Binder swaps against an EthD domain-containing protein

The target was an EthD domain-containing protein from Pseudomonadota.

Target sequence: MSKADFRQYYENNHRLLGEKYLTGYAAHYQRRYVCSNNTDTQYGIEPNFDVVMEIWFPDQTAMQEAMAALAQPTAQAEIIADEEQLFDRLKTVSFVVDEVASMLPTPCNSREAYE

Starting binder sequence: QRIRLVFPQPNYAERGYSPERLALARRVLDEARAAYAAGRPFELDTTFEGADLTFRLVEEFGLPFLNLYEDGADRPVAKDLL

The predicted pose of the binder on its target:
């Protein structure tokens, strides 16, 4: 599947299933498509993935409850067929991330004060 | 604090289609899910496409992951959430 066809299928089909089953559980559900510049640089490193999908939860309990709901047979039966169109399950990587964020000043205020 | 599940996902078409690879994936996922539902450990060793594969059910953060190890490696090459 081309990168464009992959994105189109994901956003028109698989994303809808994700929204259906994550509504009420997740705070965010997002797909981060790589803005590849494979035409712009011969020295760039292409990643081993075409999208980074993320699901955000307020805490670990909310995550466990959401994933348990997704694991139910009726949810899995619907999701599996779509996943087999998009992903190599023997190459899939998933992990839990704890985010630590910097607090930065608003850029416009800093530049206005300077000028 | 926020907790995030992160899935770097490769396009299936670029990983090489094989009916045998899809059949292996379906089998190990079905068996691992059944073992997890029964509260039992799961590990499968097999040879596939010239590599020695180990599939292992690992619970992390209260979630069931199916780890895939190639050729006795210490780090998994795949980690699928069941």
């Amino acid at each position: 599947m081309s990168k464009a066809d992959f994105r189109q299928y994901y956003e028109n089909n698989h994303r809808l299933l994700g929204e259906k089953y994550l509504t009420g559980y997740a705070a965010h559900y997002q797909r981060r498509y790589v803005c590849s510049n494979n035409t712009d640089t011969q020295y760039g490193i292409e990643p081993n993935f075409d999208v980074v999908m993320e699901i955000w939860f307020p805490d670990q309990t909310a995550m466990q409850e959401a994933m348990a709901a997704l694991a139910q047979p009726t949810a899995q039966a619907e999701i599996i067929a779509d996943e087999e169109q998009l992903f190599d399950r023997l190459k899939t990587v998933s992990f839990v991330v704890d985010e630590v964020a910097s607090m930065l000043p608003t850029p416009c205020n800093s530049r206005e004060a300077y000028e | 604090q926020r907790i995030r599940l992160v899935f770097p996902q490769p396009n299936y078409a670029e990983r090489g289609y094989s009916p045998e690879r899809l059949a292996l994936a379906r089998r190990v996922l079905d068996e691992a899910r059944a073992a997890y539902a029964a509260g039992r450990p799961f590990e499968l060793d097999t040879t596939f496409e010239g590599a020695d594969l180990t599939f292992r059910l690992v619970e992390e953060f209260g979630l069931p992951f199916l780890n895939l190890y190639e050729d006795g490696a210490d780090r998994p090459v795949a980690k699928d959430l069941l």

All structures and outcomes below were computed predictions, and none was confirmed by experiment.

The first mutant of the binder was F65->S/L81->H. F65 had rested against target S94, and L81 against target M67. The pair ranked far worse than the starting design, which remained the current lead. No reliable binding arrangement emerged. Making both hydrophobic side chains polar may have harmed the interface or the binder's fold, but neither swap could be singled out.

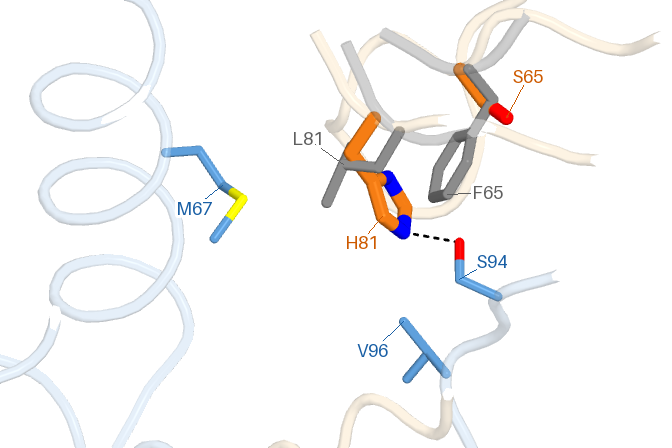
F65->S/L81->H near target M67, S94 and V96, with old side chains gray, new ones orange and target residues blue. Here and below, any dashes link polar atoms that lie close in one sampled model; the text goes by what most predictions agree on, which may be fewer bonds.

Next came I3->L/F61->I. In the binder's first strand, I3 had paired its backbone with target F57 and touched D59, Q60 and M63. Loop residue F61 had leaned on target V96, its backbone hydrogen-bonded to Q60 and Q64. The mutant was predicted to be strongly deleterious. It could not be placed with confidence, and since both positions stayed hydrophobic, shape may have mattered at one or both.

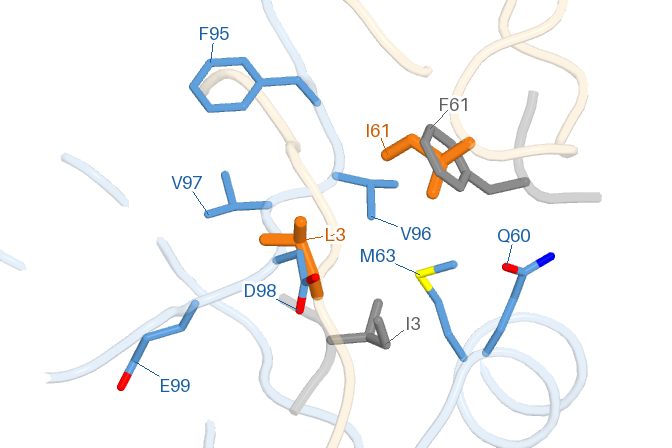
I3->L/F61->I overlaid on the earlier pose, near target Q60, M63 and V96.

I3->F alone put an aromatic ring beside target D59, Q60 and M63, where the isoleucine had sat. It was predicted to be neutral and was not kept. F3 retained those neighbours and the backbone bond to target F57, suggesting room for a ring but no reward for it.

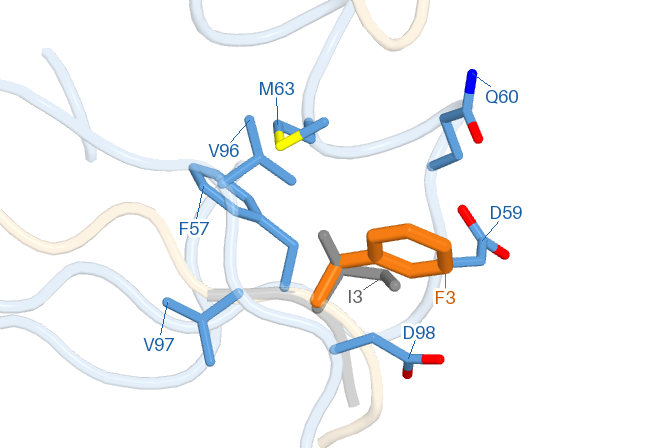
I3->F beside target F57, D59, Q60 and M63.

F7->M changed a first-strand residue that had paired its backbone with target M53 and packed against M53 and S94. It ranked about level with the current lead, which stayed. Methionine kept those contacts, apparently an adequate hydrophobic substitute here, although binder R4 lost its salt bridge to target E54.

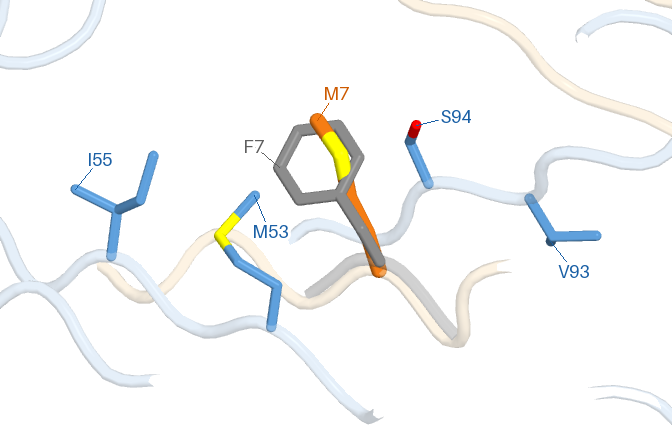
F7->M with target M53, I55, V93 and S94.

In I3->R/L5->V, both old side chains had touched target M63, and L5 had also reached F57 and M67. Predicted affinity was essentially unchanged, and the mutant was set aside. R3 gained a hydrogen bond to target Q60 and a salt bridge to D98, while the shorter V5 lost target M67. Gains and losses may have cancelled.

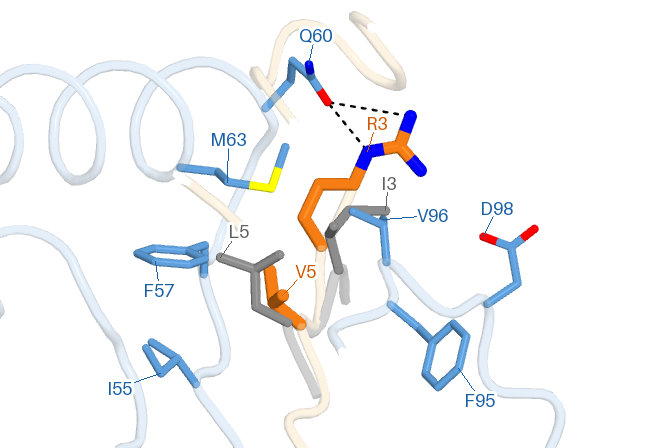
I3->R/L5->V among target F57, Q60, M63 and D98.

L5->V/P10->R combined the same shortening with a swap of a loop proline that had only grazed the target around N48, F49 and D88. It ranked better and became the current lead. R10 packed against target N48 and F49, while V5 kept only its backbone bond to target I55, which binder F7 now touched. The longer reach of arginine was a plausible contributor, though neither swap was tested alone.

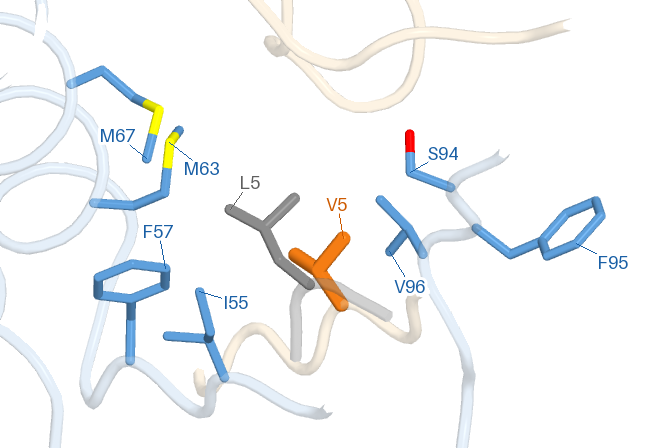
L5->V near target I55, F57, M63 and M67.

F7->M was then made in this background, where F7 lay against target M53, I55 and S94. The mutant was expected to be a much weaker binder, and no dependable pose was found. As the same swap had been neutral earlier, the ring may have become more important once binder position 5 was smaller.

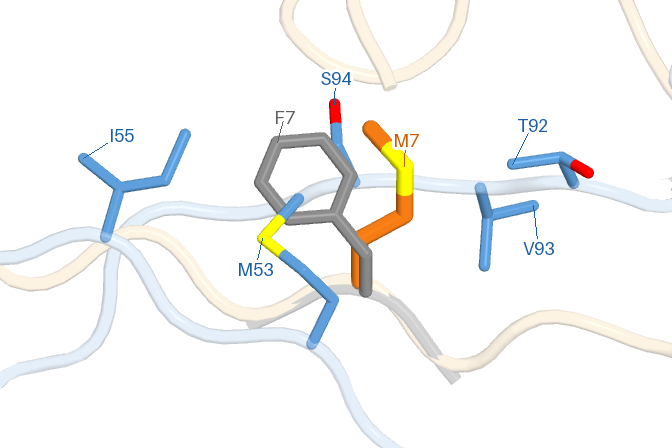
F7->M with target M53, I55, T92 and S94.

P8->E replaced a first-strand proline that had contacted target F49 and F95. The swap was predicted to be beneficial and was carried forward. E8 kept both contacts and added a backbone hydrogen bond to target V93, while binder R10 gained one to target D88. Proline lacks an amide hydrogen, so the benefit probably came from fuller strand pairing more than from charge.

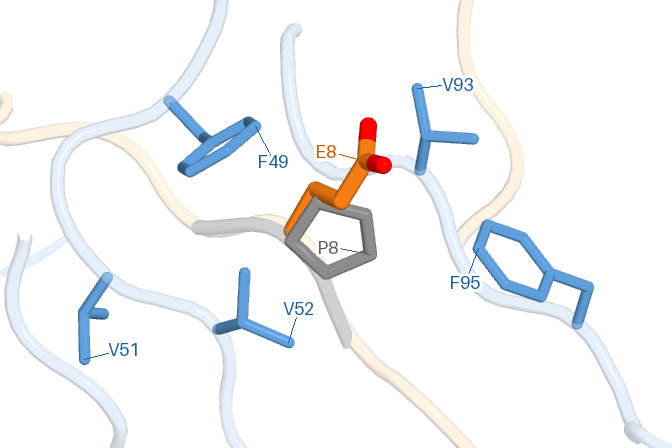
P8->E beside target F49, V93 and F95.

Q9->F altered a loop glutamine that had hydrogen-bonded to target Y10 while nestled among V51, M53 and F87. Predicted affinity was far lower. F9 kept the packing and the backbone bonds to target D50 and V51, and even reached T92, but the bond to Y10 was gone. This largely hydrophobic pocket seemed to need a polar partner for its tyrosine.

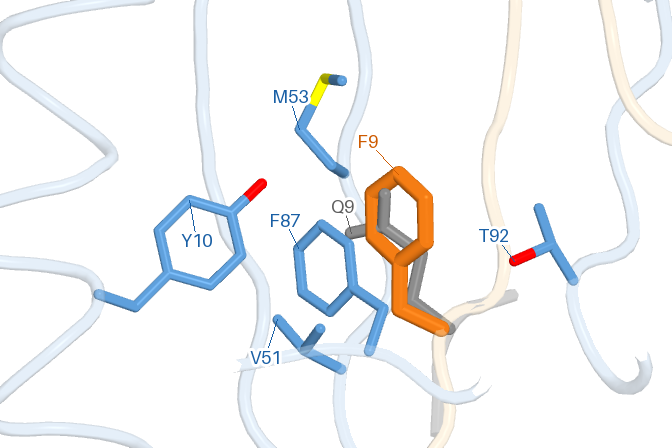
Q9->F among target Y10, V51, M53 and F87.

In R2->M/L81->A, the arginine had merely brushed target W56, F57 and P58, and the leucine had touched target M67. The mutant ranked about the same and was not adopted. M2 settled against target A27, H28, W56 and F57, whereas A81 lost target M67 and gained a backbone bond to S94. New packing at one end of the chain possibly offset its loss at the other.

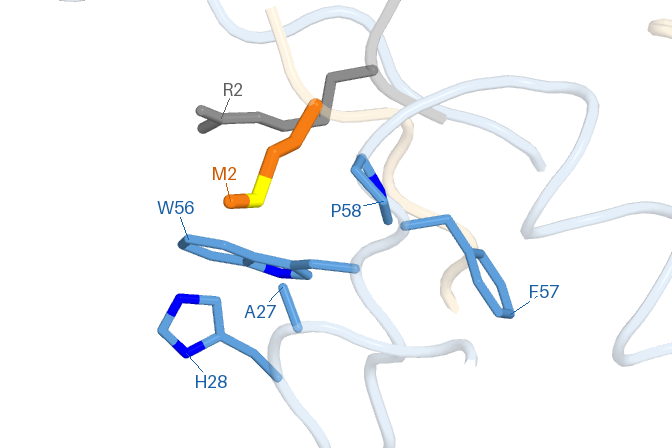
R2->M near target A27, H28, W56 and F57.

R15->Y/L29->F followed. Loop residue R15 had formed salt bridges with target E46 and D50 but sat near the positive K3, and L29 in the first helix had touched target R89. The mutant was expected to be a stronger binder and took over as the current lead. Y15 only skimmed target P47 and D50, and F29 stayed on target R89. Relief of charge repulsion or a broader surface against that arginine could have helped, but the contacts did not settle which.

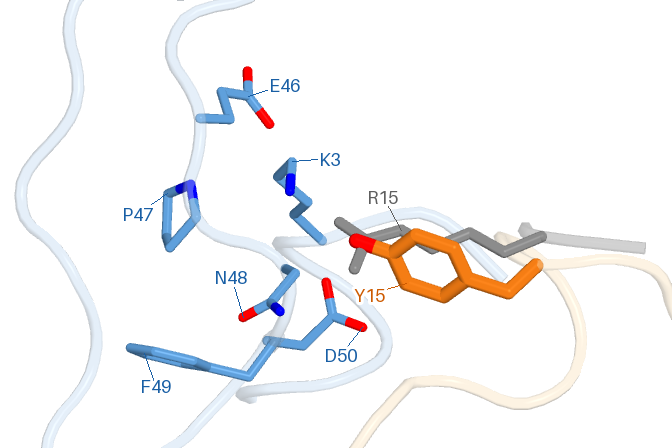
R15->Y near target K3, E46, P47 and D50.

Before R10->Q/A25->H, R10 had hydrogen-bonded to the target backbone at N48 and D88 and lain against K91, while A25 in the helix had touched target L90. The pair ranked far worse. Q10 preserved those contacts, H25 spread onto target R89, and binder F29 shifted from target R89 to I80. Histidine may have crowded the helix face, although its effect was not isolated.

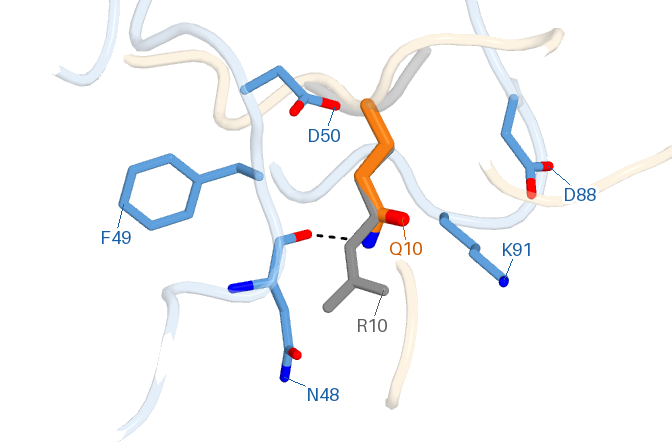
R10->Q with target N48, D88 and K91.

L63->P replaced a fourth-strand leucine that had sat against target M63 and M67. It was predicted to be highly deleterious. P63 touched target M63 and V96 but no longer M67. Proline probably both strained the strand and covered the methionines less well.

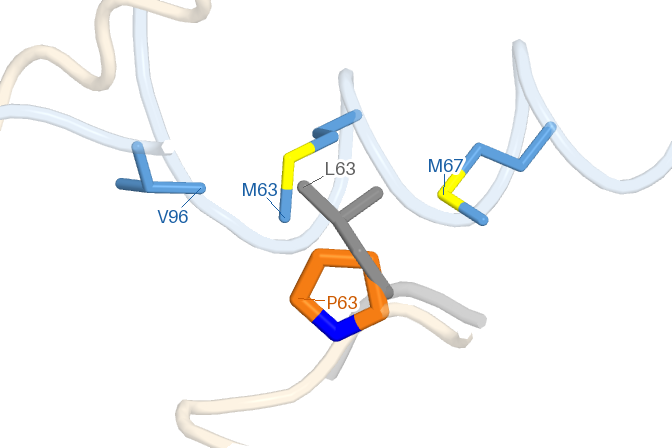
L63->P beside target M63, M67 and V96.

For I3->N/D80->Q, the old isoleucine had packed against target M63, and the fifth-strand aspartate had made a salt bridge with target R89. Predicted affinity was lower. Both interactions disappeared, while N3 hydrogen-bonded to the target backbone at F57 and P58, and Q80 to target T92. The new polar bonds apparently did not repay the losses.

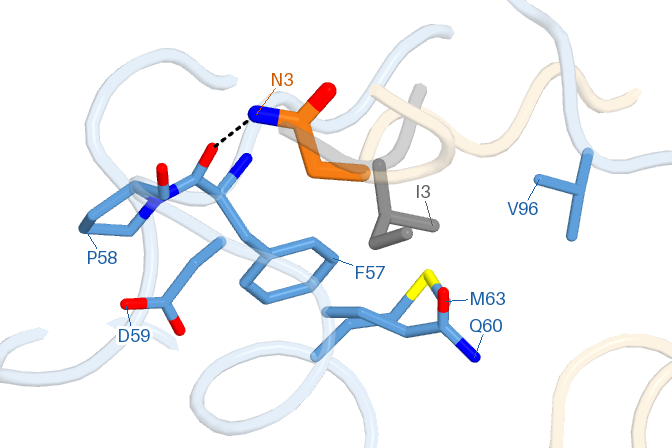
I3->N near target F57, P58, D59 and M63.

E8->N changed the residue lying against target F49 and F95 and backbone-paired with V93. It was predicted to be neutral, so glutamate stayed. N8 made the same contacts, supporting the idea that the backbone mattered more here than the negative charge.

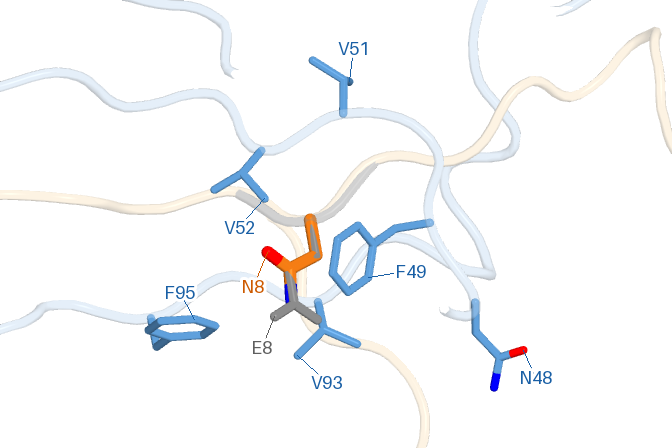
E8->N beside target F49, V93 and F95.

E8->Q removed the charge from that same glutamate on target F49 and F95 while preserving its length. It ranked better and became the current lead. The pose shifted, with the binder's first strand sliding along the target by one residue. Q8 entered the pocket formerly held by binder Q9, hydrogen-bonding to target Y10 and touching V51 and F87, while binder R2 replaced I3 opposite target F57. Glutamine may have favored this register because it suited the pocket better than charged glutamate or shorter asparagine.

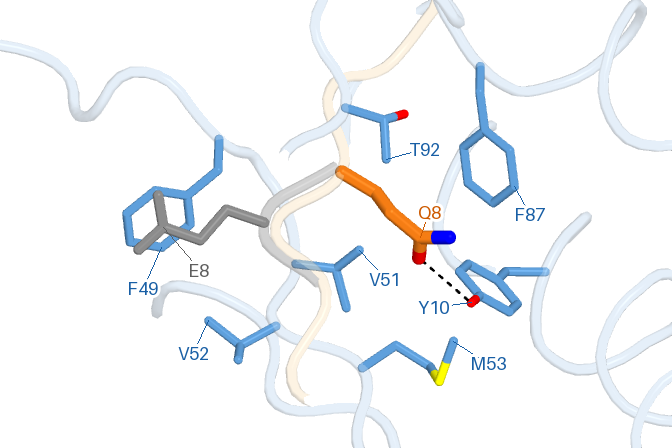
E8->Q among target Y10, F49, V51 and F87.

F65->L shrank a fourth-strand residue that had made only glancing contact with target S94. The swap was predicted to be deleterious. L65 was just as peripheral, yet binder I3 took target F57 back from R2, suggesting a slip toward the earlier register. With serine also part of a poorly ranked mutant, the ring may have supported the interface indirectly, though its own contacts offered no explanation.

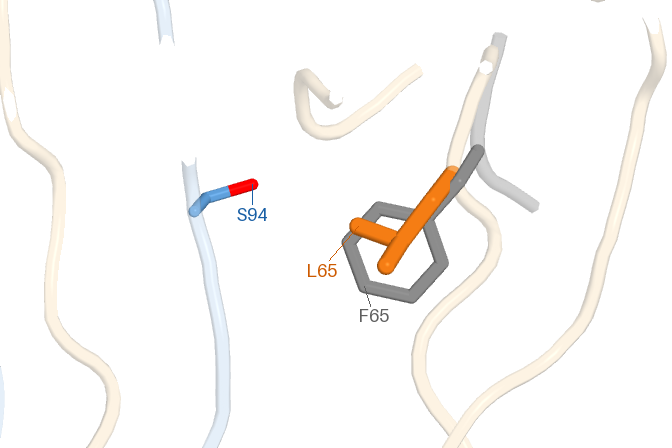
F65->L next to target S94.

The best design overall came from the E8->Q mutant. It carried L5->V/P8->Q/P10->R/R15->Y/L29->F relative to the start, ranked far better than that design, and had a confidently predicted interface.

Final binder sequence: QRIRVVFQQRNYAEYGYSPERLALARRVFDEARAAYAAGRPFELDTTFEGADLTFRLVEEFGLPFLNLYEDGADRPVAKDLL

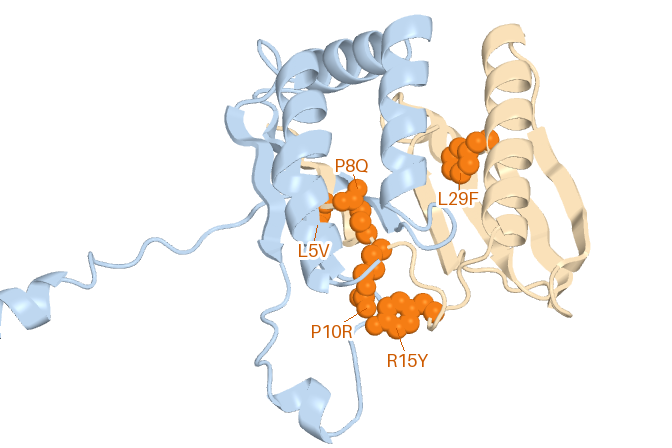
The whole final complex, with the target pale blue, the binder pale orange and side chains that differ from the start as orange spheres.

The predictions favored a binder whose first strand paired with the target backbone on both sides, along M53, I55 and F57 and along V93, F95 and V97. They favored a glutamine reaching target Y10, supplied by binder position 8 in the final register. In that arrangement, hydrophobic F7 covered target F49, V52 and F95, V6 met target M53, and the positive R2 and R10 formed salt bridges with target D98 and D50, respectively.

Around this strand, the preferred binder kept a small A25 against target L90, a hydrophobic residue at 29 against target R89, leucine at 63 over target M63 and M67, and phenylalanine at 65. Binder R21 and R26 complemented target D88 and E84, though neither was varied. The predictions argued against proline at binder position 8 or 63, phenylalanine in place of the pocket glutamine, and methionine at 7 once V5 and R10 were present. Paired swaps also cautioned, less firmly, against bulk at 25 and against losing F61 or the charge at 80.